The target is a DUF5590 domain-containing protein from Ligilactobacillus, and the sequence here may represent just one domain of it. The binding site lies mostly on its β-strands and the adjoining loops.

Target sequence: MYNRGKVFYGVEGLDAKNKEVYAIISENGKKISIYSKNKVIDQLKARQLVQQERNPKKITKLALGMYHNKPVWEVTYYNQNNKLCYDLLSLKDGHVMQSIQNI

The starting design is a minibinder of 63 residues: QDEERRFEAYLELYPADRRPWARVTGRFTRREAPRAKRAIRRALAQLFGADPDDLAVYLRERR

Predicted starting complex, target first:
């Protein structure tokens, strides 16, 4: 199993000005990072990018997280050889920051 | 099977302003939901400058 060493909890909601945000919360709850949805890619776009780039057999999870203090979509999928893979896409623009194969 | 499930959190801040900050949802497995709830409460209480014991967070499983 892939292990990044840290667990994050992703939530989405509305801020005090009624604007849509993502919040990424550390496992112990001591850190929170908040991103306006209109300035980042959403889950649908992250799914589309991995579908286009990888042609996976099945995407099983899309989760918000942090990688080297930068926000990411962690996209978990099985490739066409039934191998479990992870792509970490920048939350801000969707470029691949890390790809993990052959677990 | 520990599929990731959608949860909705309702936030109530308990000093004088009883309006919740926002409706908040997240996607968690059933196994991780209690830990996620505690982390969410702590982080939002810190963000609001409130005691975590004054902030109620409810997670409801969605289908």
């Amino acid at each position: 199993m892939y292990n990044r060493g840290k667990v994050f909890y992703g939530v989405e909601g509305l801020d005090a000005k009624n604007k849509e945000v993502y919040a990424i919360i550390s496992e112990n709850g001591k850190k929170i990072s908040i991103y306006s949805k209109n300035k980042v890619i959403d889950q649908l776009k992250a799914r589309q990018l991995v579908q286009q780039e990888r042609n996976p057999k099945k995407i099983t999870k899309l989760a918000l997280g942090m990688y080297h203090n930068k926000p990411v979509w962690e996209v978990t999928y099985y490739n066409q050889n039934n191998k479990l893979c992870y792509d970490l896409l920048s939350l801000k623009d969707g470029h691949v920051m890390q790809s993990i194969q052959n677990i | 099977q520990d599929e990731e499930r959608r949860f909705e959190a309702y936030l109530e801040l308990y000093p004088a302003d009883r309006r919740p900050w926002a409706r908040v949802t997240g996607r968690f497995t059933r196994r991780e939901a209690p830990r996620a709830k505690r982390a969410i409460r702590r982080a939002l209480a810190q963000l609001f400058g409130a005691d975590p014991d004054d902030l109620a967070v409810y997670l409801r499983e969605r289908r």

The binder's second strand makes backbone hydrogen bonding with target Glu12, while its helix lies across target Tyr9, Val11 and the stretch from Ile25 to Ile34. All structures and binding outcomes below are computed estimates, and none has been measured. Each mutant carries a single substitution in the binder and is compared with the working design, the best so far, which at first is the starting design.

## Mutant 1: A39G

Binder Ala39, in the helix, rests against target Tyr9. If it became glycine, would binding suffer?

Prediction: Yes, binding would suffer badly. The mutant cannot be placed reliably on the target. Glycine removes the methyl group that meets the tyrosine and tends to loosen helices, and either effect could be responsible. Ala39 stays.

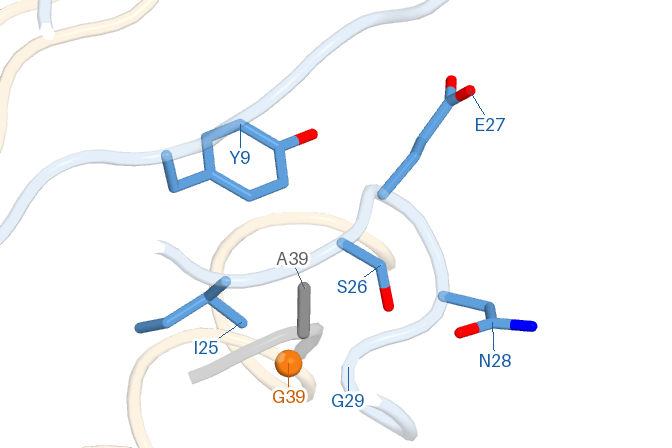
A39G beside target Tyr9 and Ile25 through Gly29, with the old side chain gray, the new one orange and target residues blue. Only one of the repeated predictions is pictured each time, with dashes for its possible hydrogen bonds; the text follows the consensus of the predictions, so the two can differ.

## Mutant 2: A36I

Binder Ala36, one helical turn earlier, also touches target Tyr9. Will the target be bound less tightly after A36I?

Prediction: Yes, far less tightly. No dependable binding arrangement emerges. Isoleucine keeps the position nonpolar, but its branched side chain probably needs more room than is available beside the tyrosine. Ala36 is kept.

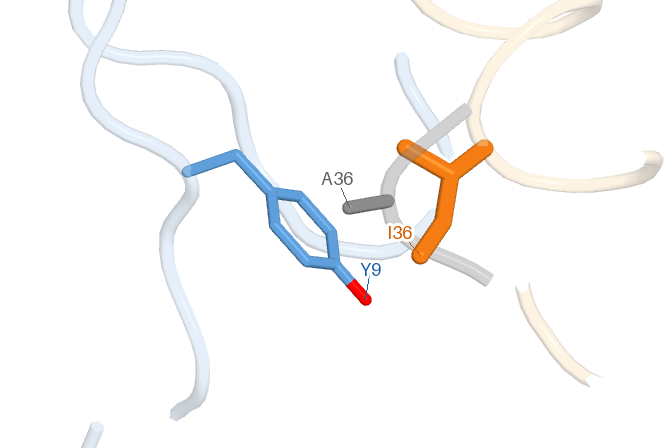
A36I shown with target Tyr9.

## Mutant 3: F28Y

Binder Phe28, on the second strand, lies against target Tyr9 too. Is F28Y a help, a hindrance, or neither for binding?

Prediction: A hindrance, and the mutant's position on the target is uncertain. Tyrosine preserves the ring but adds a hydroxyl, which may lack either space or a hydrogen-bond partner here. The working design is unchanged.

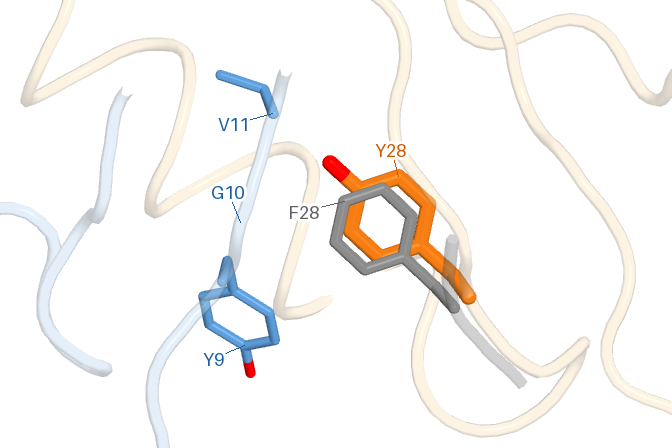
F28Y near target Tyr9, Gly10 and Val11.

## Mutant 4: A36H

Histidine puts a polar ring where the methyl of binder Ala36 meets target Tyr9. Is binding impaired by A36H?

Prediction: Yes, severely impaired, with no trustworthy model of the complex. Histidine can stack with tyrosine, but only if there is space for both rings. As with isoleucine, crowding is the likely problem, and alanine remains.

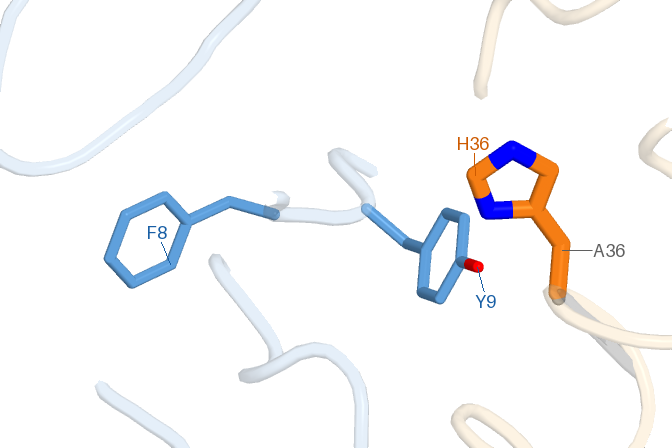
A36H laid onto the working design's pose, with target Phe8 and Tyr9.

## Mutant 5: A50V

Binder Ala50 sits in a loop after the helix and makes no consistent contact with the target. Is A50V a good idea or a bad one for binding?

Prediction: A good idea, as computed affinity rises. Val50 also stays clear of the target, but binder Ala22 gains a backbone hydrogen bond to target Leu14. The larger nonpolar side chain may settle the binder's own fold, though the contacts do not show how. A50V joins the working design.

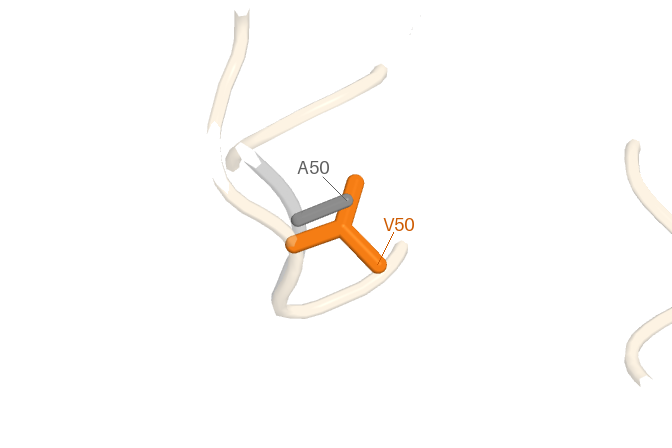
A50V, with no target residue close enough to be drawn.

## Mutant 6: F28P

Proline replaces the ring of binder Phe28, which contacts target Tyr9. If this substitution were made, would binding suffer?

Prediction: Yes, greatly, and the binder no longer finds a convincing placement. Proline gives up the aromatic contact and lacks the backbone NH that strands use for pairing. Together with F28Y, this suggests a need for a nonpolar ring on an undistorted strand. Phe28 is retained.

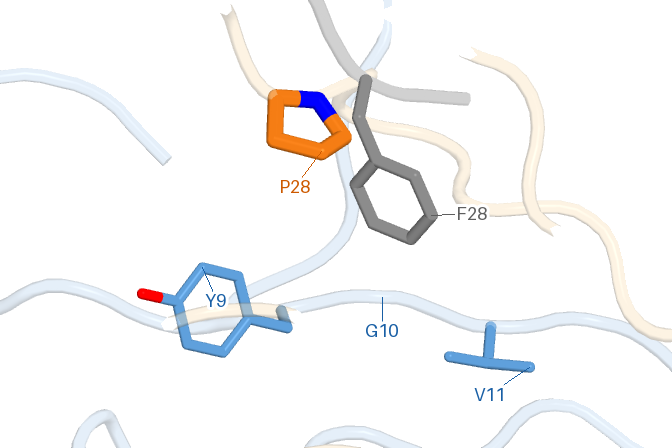
F28P alongside target Tyr9, Gly10 and Val11.

## Mutant 7: A36M

Methionine offers a long, flexible, nonpolar chain in place of binder Ala36, next to target Tyr9. Will the target be bound less tightly after A36M?

Prediction: Yes, much less tightly. Met36 still touches Tyr9, but binder Glu4 loses its packing against target Lys61, binder Trp21 leaves target Asp15, and the hydrogen bond from binder Ala22 to target Leu14 disappears. Fitting in the extra bulk seems to cost contacts elsewhere, so the substitution is dropped.

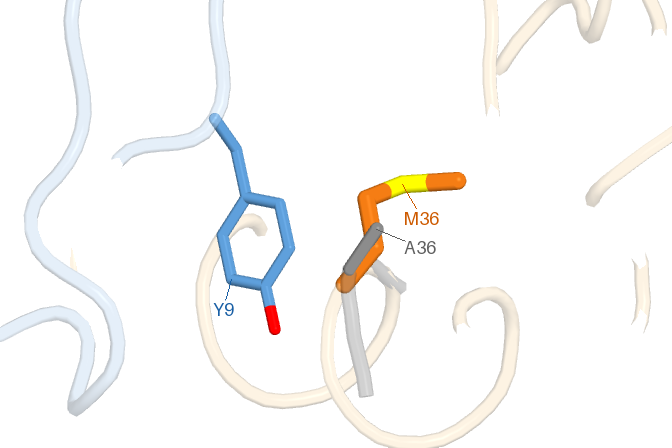
A36M next to target Tyr9.

## Mutant 8: A43Q

Binder Ala43, in the helix, nestles against target Ile25, Gly29 and Ile32, and its backbone hydrogen-bonds to that of Gly29. What is the verdict on A43Q: a help, a hindrance, or neither?

Prediction: A major hindrance. How the mutant would sit on the target is unresolved. Glutamine brings a longer, polar side chain to a snug spot between two isoleucines, and probably holds the helix too far away for the backbone bond. Ala43 stays.

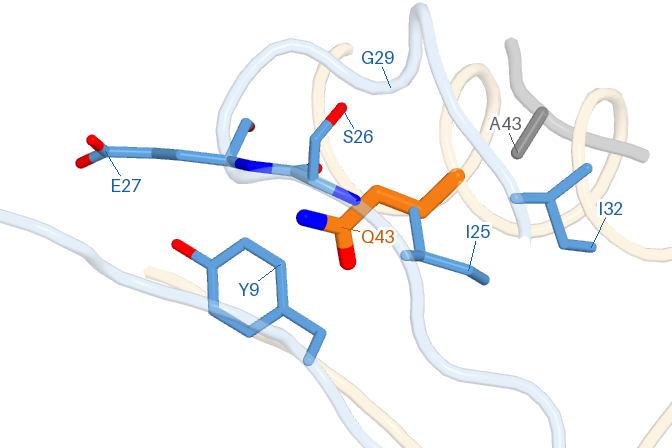
A43Q overlaid on the working design's pose, with target Tyr9, Ile25, Ser26, Glu27, Gly29 and Ile32.

## Mutant 9: G26M

Binder Gly26, on the second strand, only grazes target Gly10 and Val11. Does G26M impair binding?

Prediction: Yes, heavily, and no credible bound arrangement is found. Light contact need not mean spare room. Glycine may be what lets this strand lie close to the target's, leaving nowhere for a methionine to go. The working design keeps Gly26.

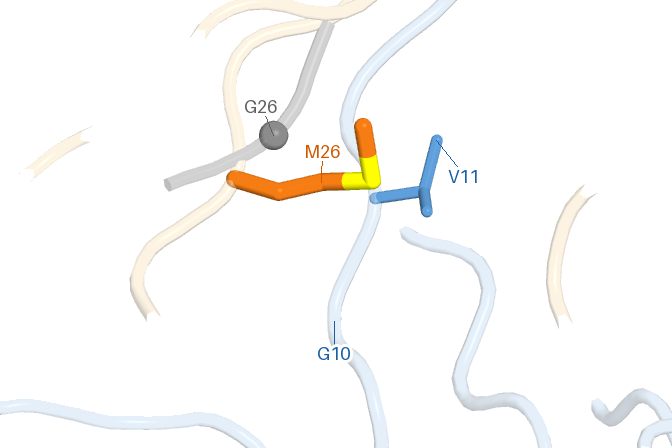
G26M with target Gly10 and Val11.

## Mutant 10: G26A

Alanine adds just a methyl group to binder Gly26, where it brushes target Gly10 and Val11. Good idea or bad idea for binding?

Prediction: A bad idea, as expected affinity drops steeply. Again the complex cannot be modelled with confidence. Since even a methyl is costly, the position seems to need either the absence of a side chain or a backbone shape that glycine adopts most easily. G26A is set aside.

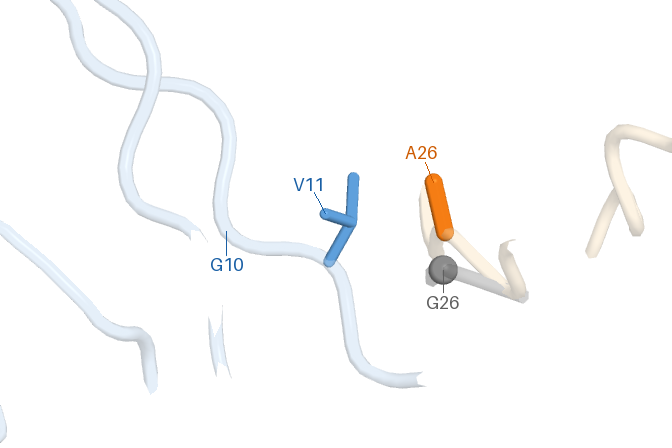
G26A beside target Gly10 and Val11.

## Mutant 11: E4D

In the working design, binder Glu4, in a loop near the start of the chain, leans on target Lys61 and forms a salt bridge with it. If it were shortened to aspartate, would binding suffer?

Prediction: Yes, it would. Asp4 has no lasting contact with the target, and the binder shifts. Binder Trp21 loses target Ala23 and Ile34, and binder Ala22 loses its hydrogen bond to target Leu14. The charge is the same, so the shorter reach is the likely cause. Glu4 is kept.

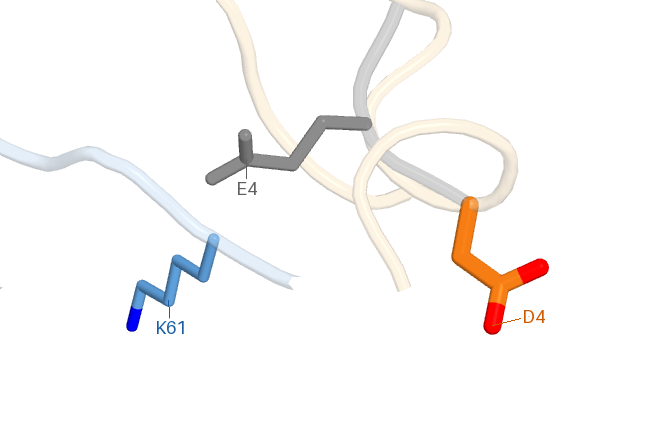
E4D shown with target Lys61.

## Mutant 12: A39I

Isoleucine enlarges binder Ala39, on the helix face that meets target Tyr9. Will the target be bound less tightly after A39I?

Prediction: Yes, far less tightly, with no reliable placement for the mutant. Both glycine and isoleucine fare poorly here. Alanine appears to be the size that fits, supporting the helix and reaching the tyrosine without crowding it, and it remains in place.

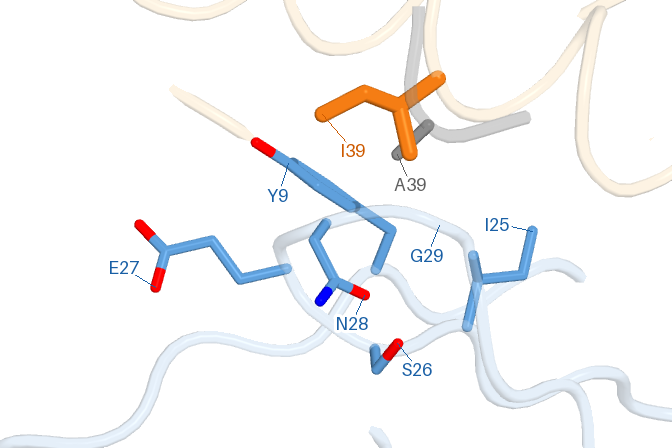
A39I near target Tyr9 and Ile25 through Gly29.

## Mutant 13: A36R

Arginine brings length and positive charge to the spot where binder Ala36 touches target Tyr9. Does A36R help binding, hinder it, or do neither?

Prediction: It hinders binding greatly, and the bound geometry is left in doubt. Arginine can interact favorably with the face of an aromatic ring, but here its size probably rules that out. The substitution is not carried forward.

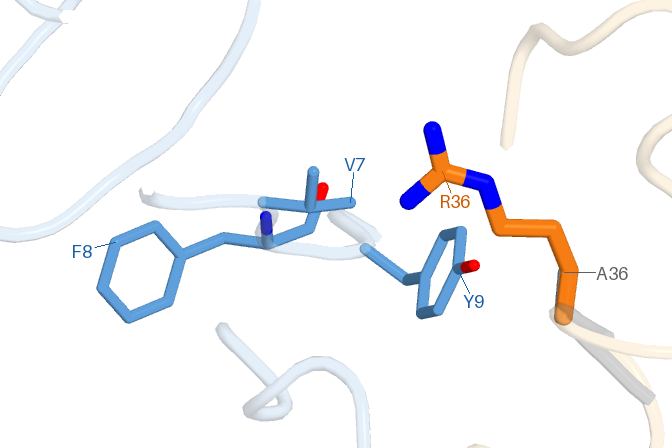
A36R superimposed on the working design's pose, with target Val7, Phe8 and Tyr9.

## Mutant 14: V57L

Binder Val57, on the third strand, has no regular contact with the target. Is binding impaired by V57L?

Prediction: Yes, impaired. Leu57 makes no stable target contact either, yet binder Trp21 loses touch with target Leu14, Ala23 and Ile34. Leucine is larger than valine and less suited to strands, so it may disturb the fold that positions the tryptophan. Val57 stays.

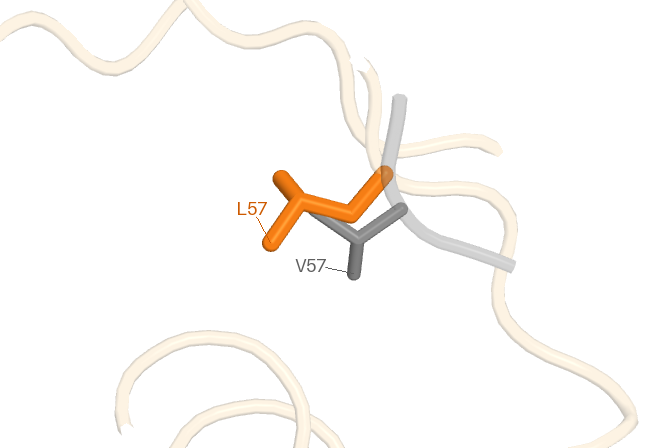
V57L, with no target residue near enough to appear.

## Mutant 15: A36E

Glutamate places a negative charge at binder Ala36, against target Tyr9. Is that a good idea or a bad one for binding?

Prediction: A bad one, as computed binding falls sharply. The mutant has no well-defined seat on the target. Nonpolar, aromatic, positive and negative replacements have all done badly here. Each is larger than alanine, which points to size as the shared cause. Ala36 is retained.

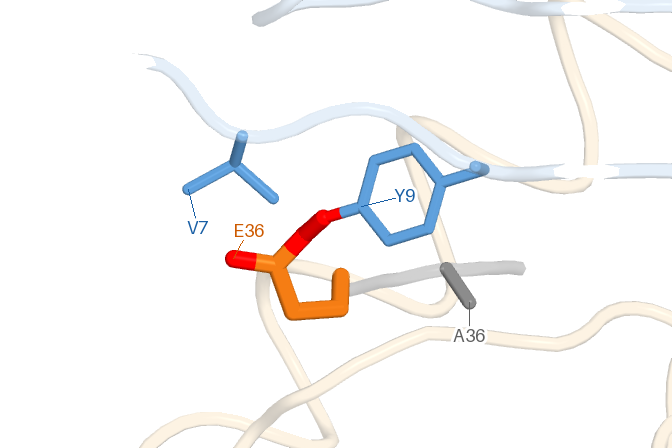
A36E with target Val7 and Tyr9.

## Mutant 16: G26I

Isoleucine, a common strand residue, replaces binder Gly26 and its faint contact with target Gly10 and Val11. If G26I were made, would binding suffer?

Prediction: Yes, severely, and no persuasive complex results. A liking for strands does not seem to compensate for bulk. The result agrees with those for alanine and methionine, and glycine stays.

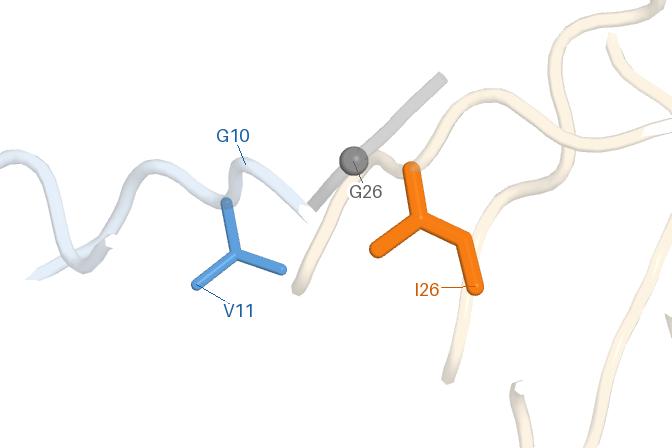
G26I next to target Gly10 and Val11.

## Mutant 17: A43N

Binder Ala43 contacts target Ile25, Gly29 and Ile32, with a backbone hydrogen bond to Gly29. Will the target be bound less tightly with asparagine here?

Prediction: Yes, much less tightly, and the docking is unreliable. Asparagine is shorter than glutamine but still larger and more polar than alanine. Either property could be unwelcome between the isoleucines, and these mutants do not separate the two. Ala43 is kept.

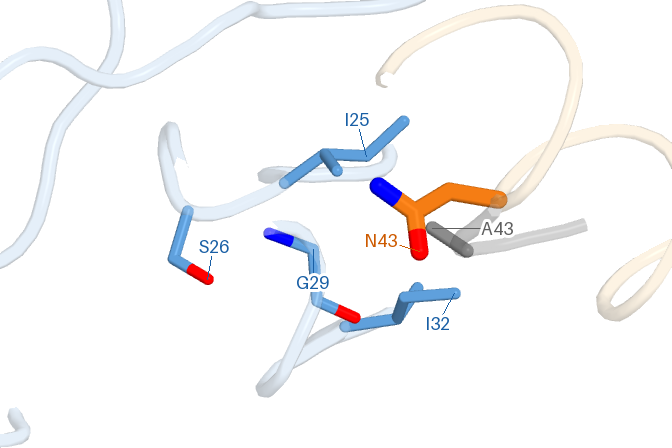
A43N among target Ile25, Ser26, Gly29 and Ile32.

## Mutant 18: Q46Y

Binder Gln46, late in the helix, makes only glancing contact with target Gly29 and Lys30. Is Q46Y a help, a hindrance, or neither?

Prediction: A hindrance. Tyr46 finds no steady partner on the target. Meanwhile, binder Trp21 loses target Leu14 and Ala23, and binder Ala22 no longer hydrogen-bonds to Leu14. The ring may nudge the binder out of alignment, although the link to those losses is unclear. Gln46 remains.

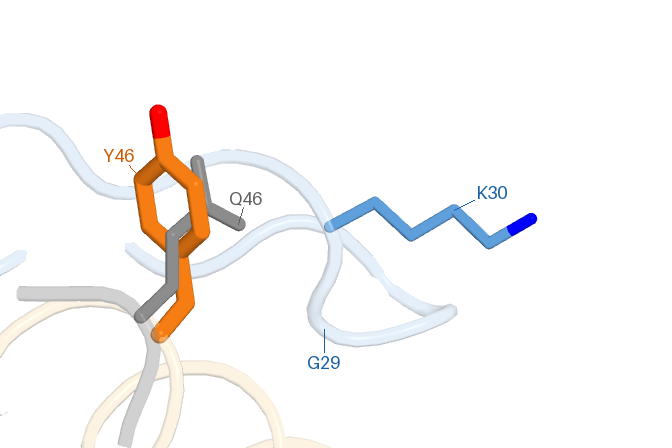
Q46Y near target Gly29 and Lys30.

## Mutant 19: E32D

Binder Glu32, early in the helix, just skims target Tyr9. Is binding impaired by shortening it to aspartate?

Prediction: Not at all; it is greatly enhanced. Asp32 has no persistent target contact, while binder Arg23 now lies against target Leu14. The shorter side chain may relieve crowding near Tyr9 or steady the start of the helix, but the contacts alone do not explain so large a gain. E32D enters the working design.

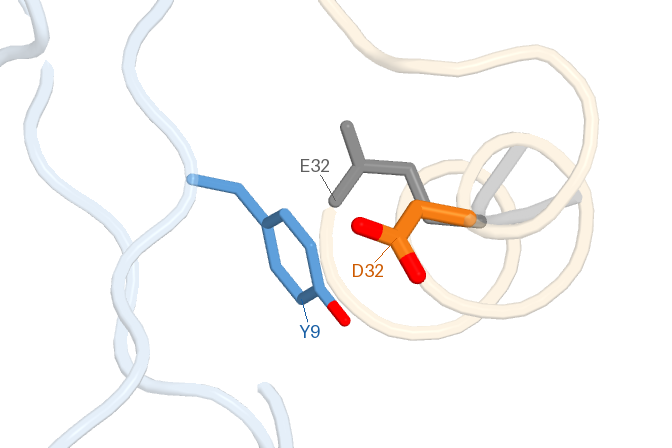
E32D shown with target Tyr9.

## What the target asks of a binder

The best design overall combines A50V and E32D. It is predicted to bind far better than the starting design, and its interface is modelled with confidence.

Final sequence: QDEERRFEAYLELYPADRRPWARVTGRFTRRDAPRAKRAIRRALAQLFGVDPDDLAVYLRERR

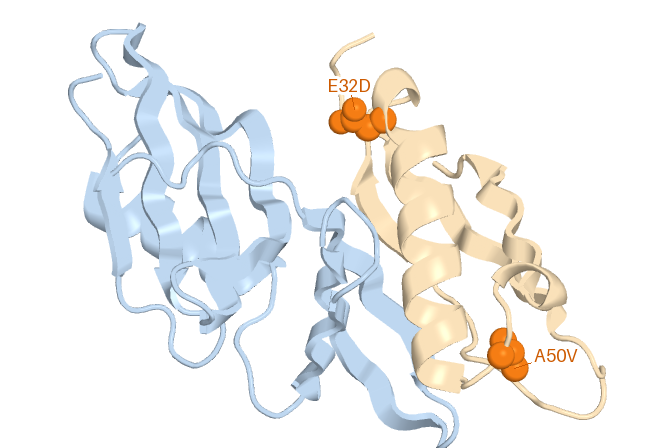
The whole final complex, with the target pale blue, the binder pale orange and the side chains that differ from the start as orange spheres.

The predictions favor a close fit around target Tyr9, with phenylalanine at binder position 28 and alanine at 36 and 39. They also favor alanine at 43, against target Ile25, Gly29 and Ile32, and glycine at 26, by target Gly10 and Val11. At position 4, glutamate reaches target Lys61 where aspartate falls short.

Other modelled contacts complete the interface, though no substitution tests them directly. Binder Trp21 spreads across target Leu14, Asp15, Val21, Ala23 and Ile34, and binder Val24, Ile40 and Leu47 cover target Val11, Ile25 and Ile34. Binder Ala22 and Thr25 form backbone hydrogen bonds with target Leu14 and Glu12. Binder Arg35 makes a salt bridge with target Glu27, and binder Arg42 hydrogen-bonds to the backbone of target Asn28, despite the nearby positive charge of target Lys30.

The predictions argue against added bulk at binder positions 26, 36, 39 and 43, glycine at 39, tyrosine or proline at 28, tyrosine at 46 and leucine at 57. They favor leaving the tight contacts intact and making modest changes outside them, with valine at 50 and aspartate at 32, each accompanied by a new contact elsewhere on the binder with target Leu14.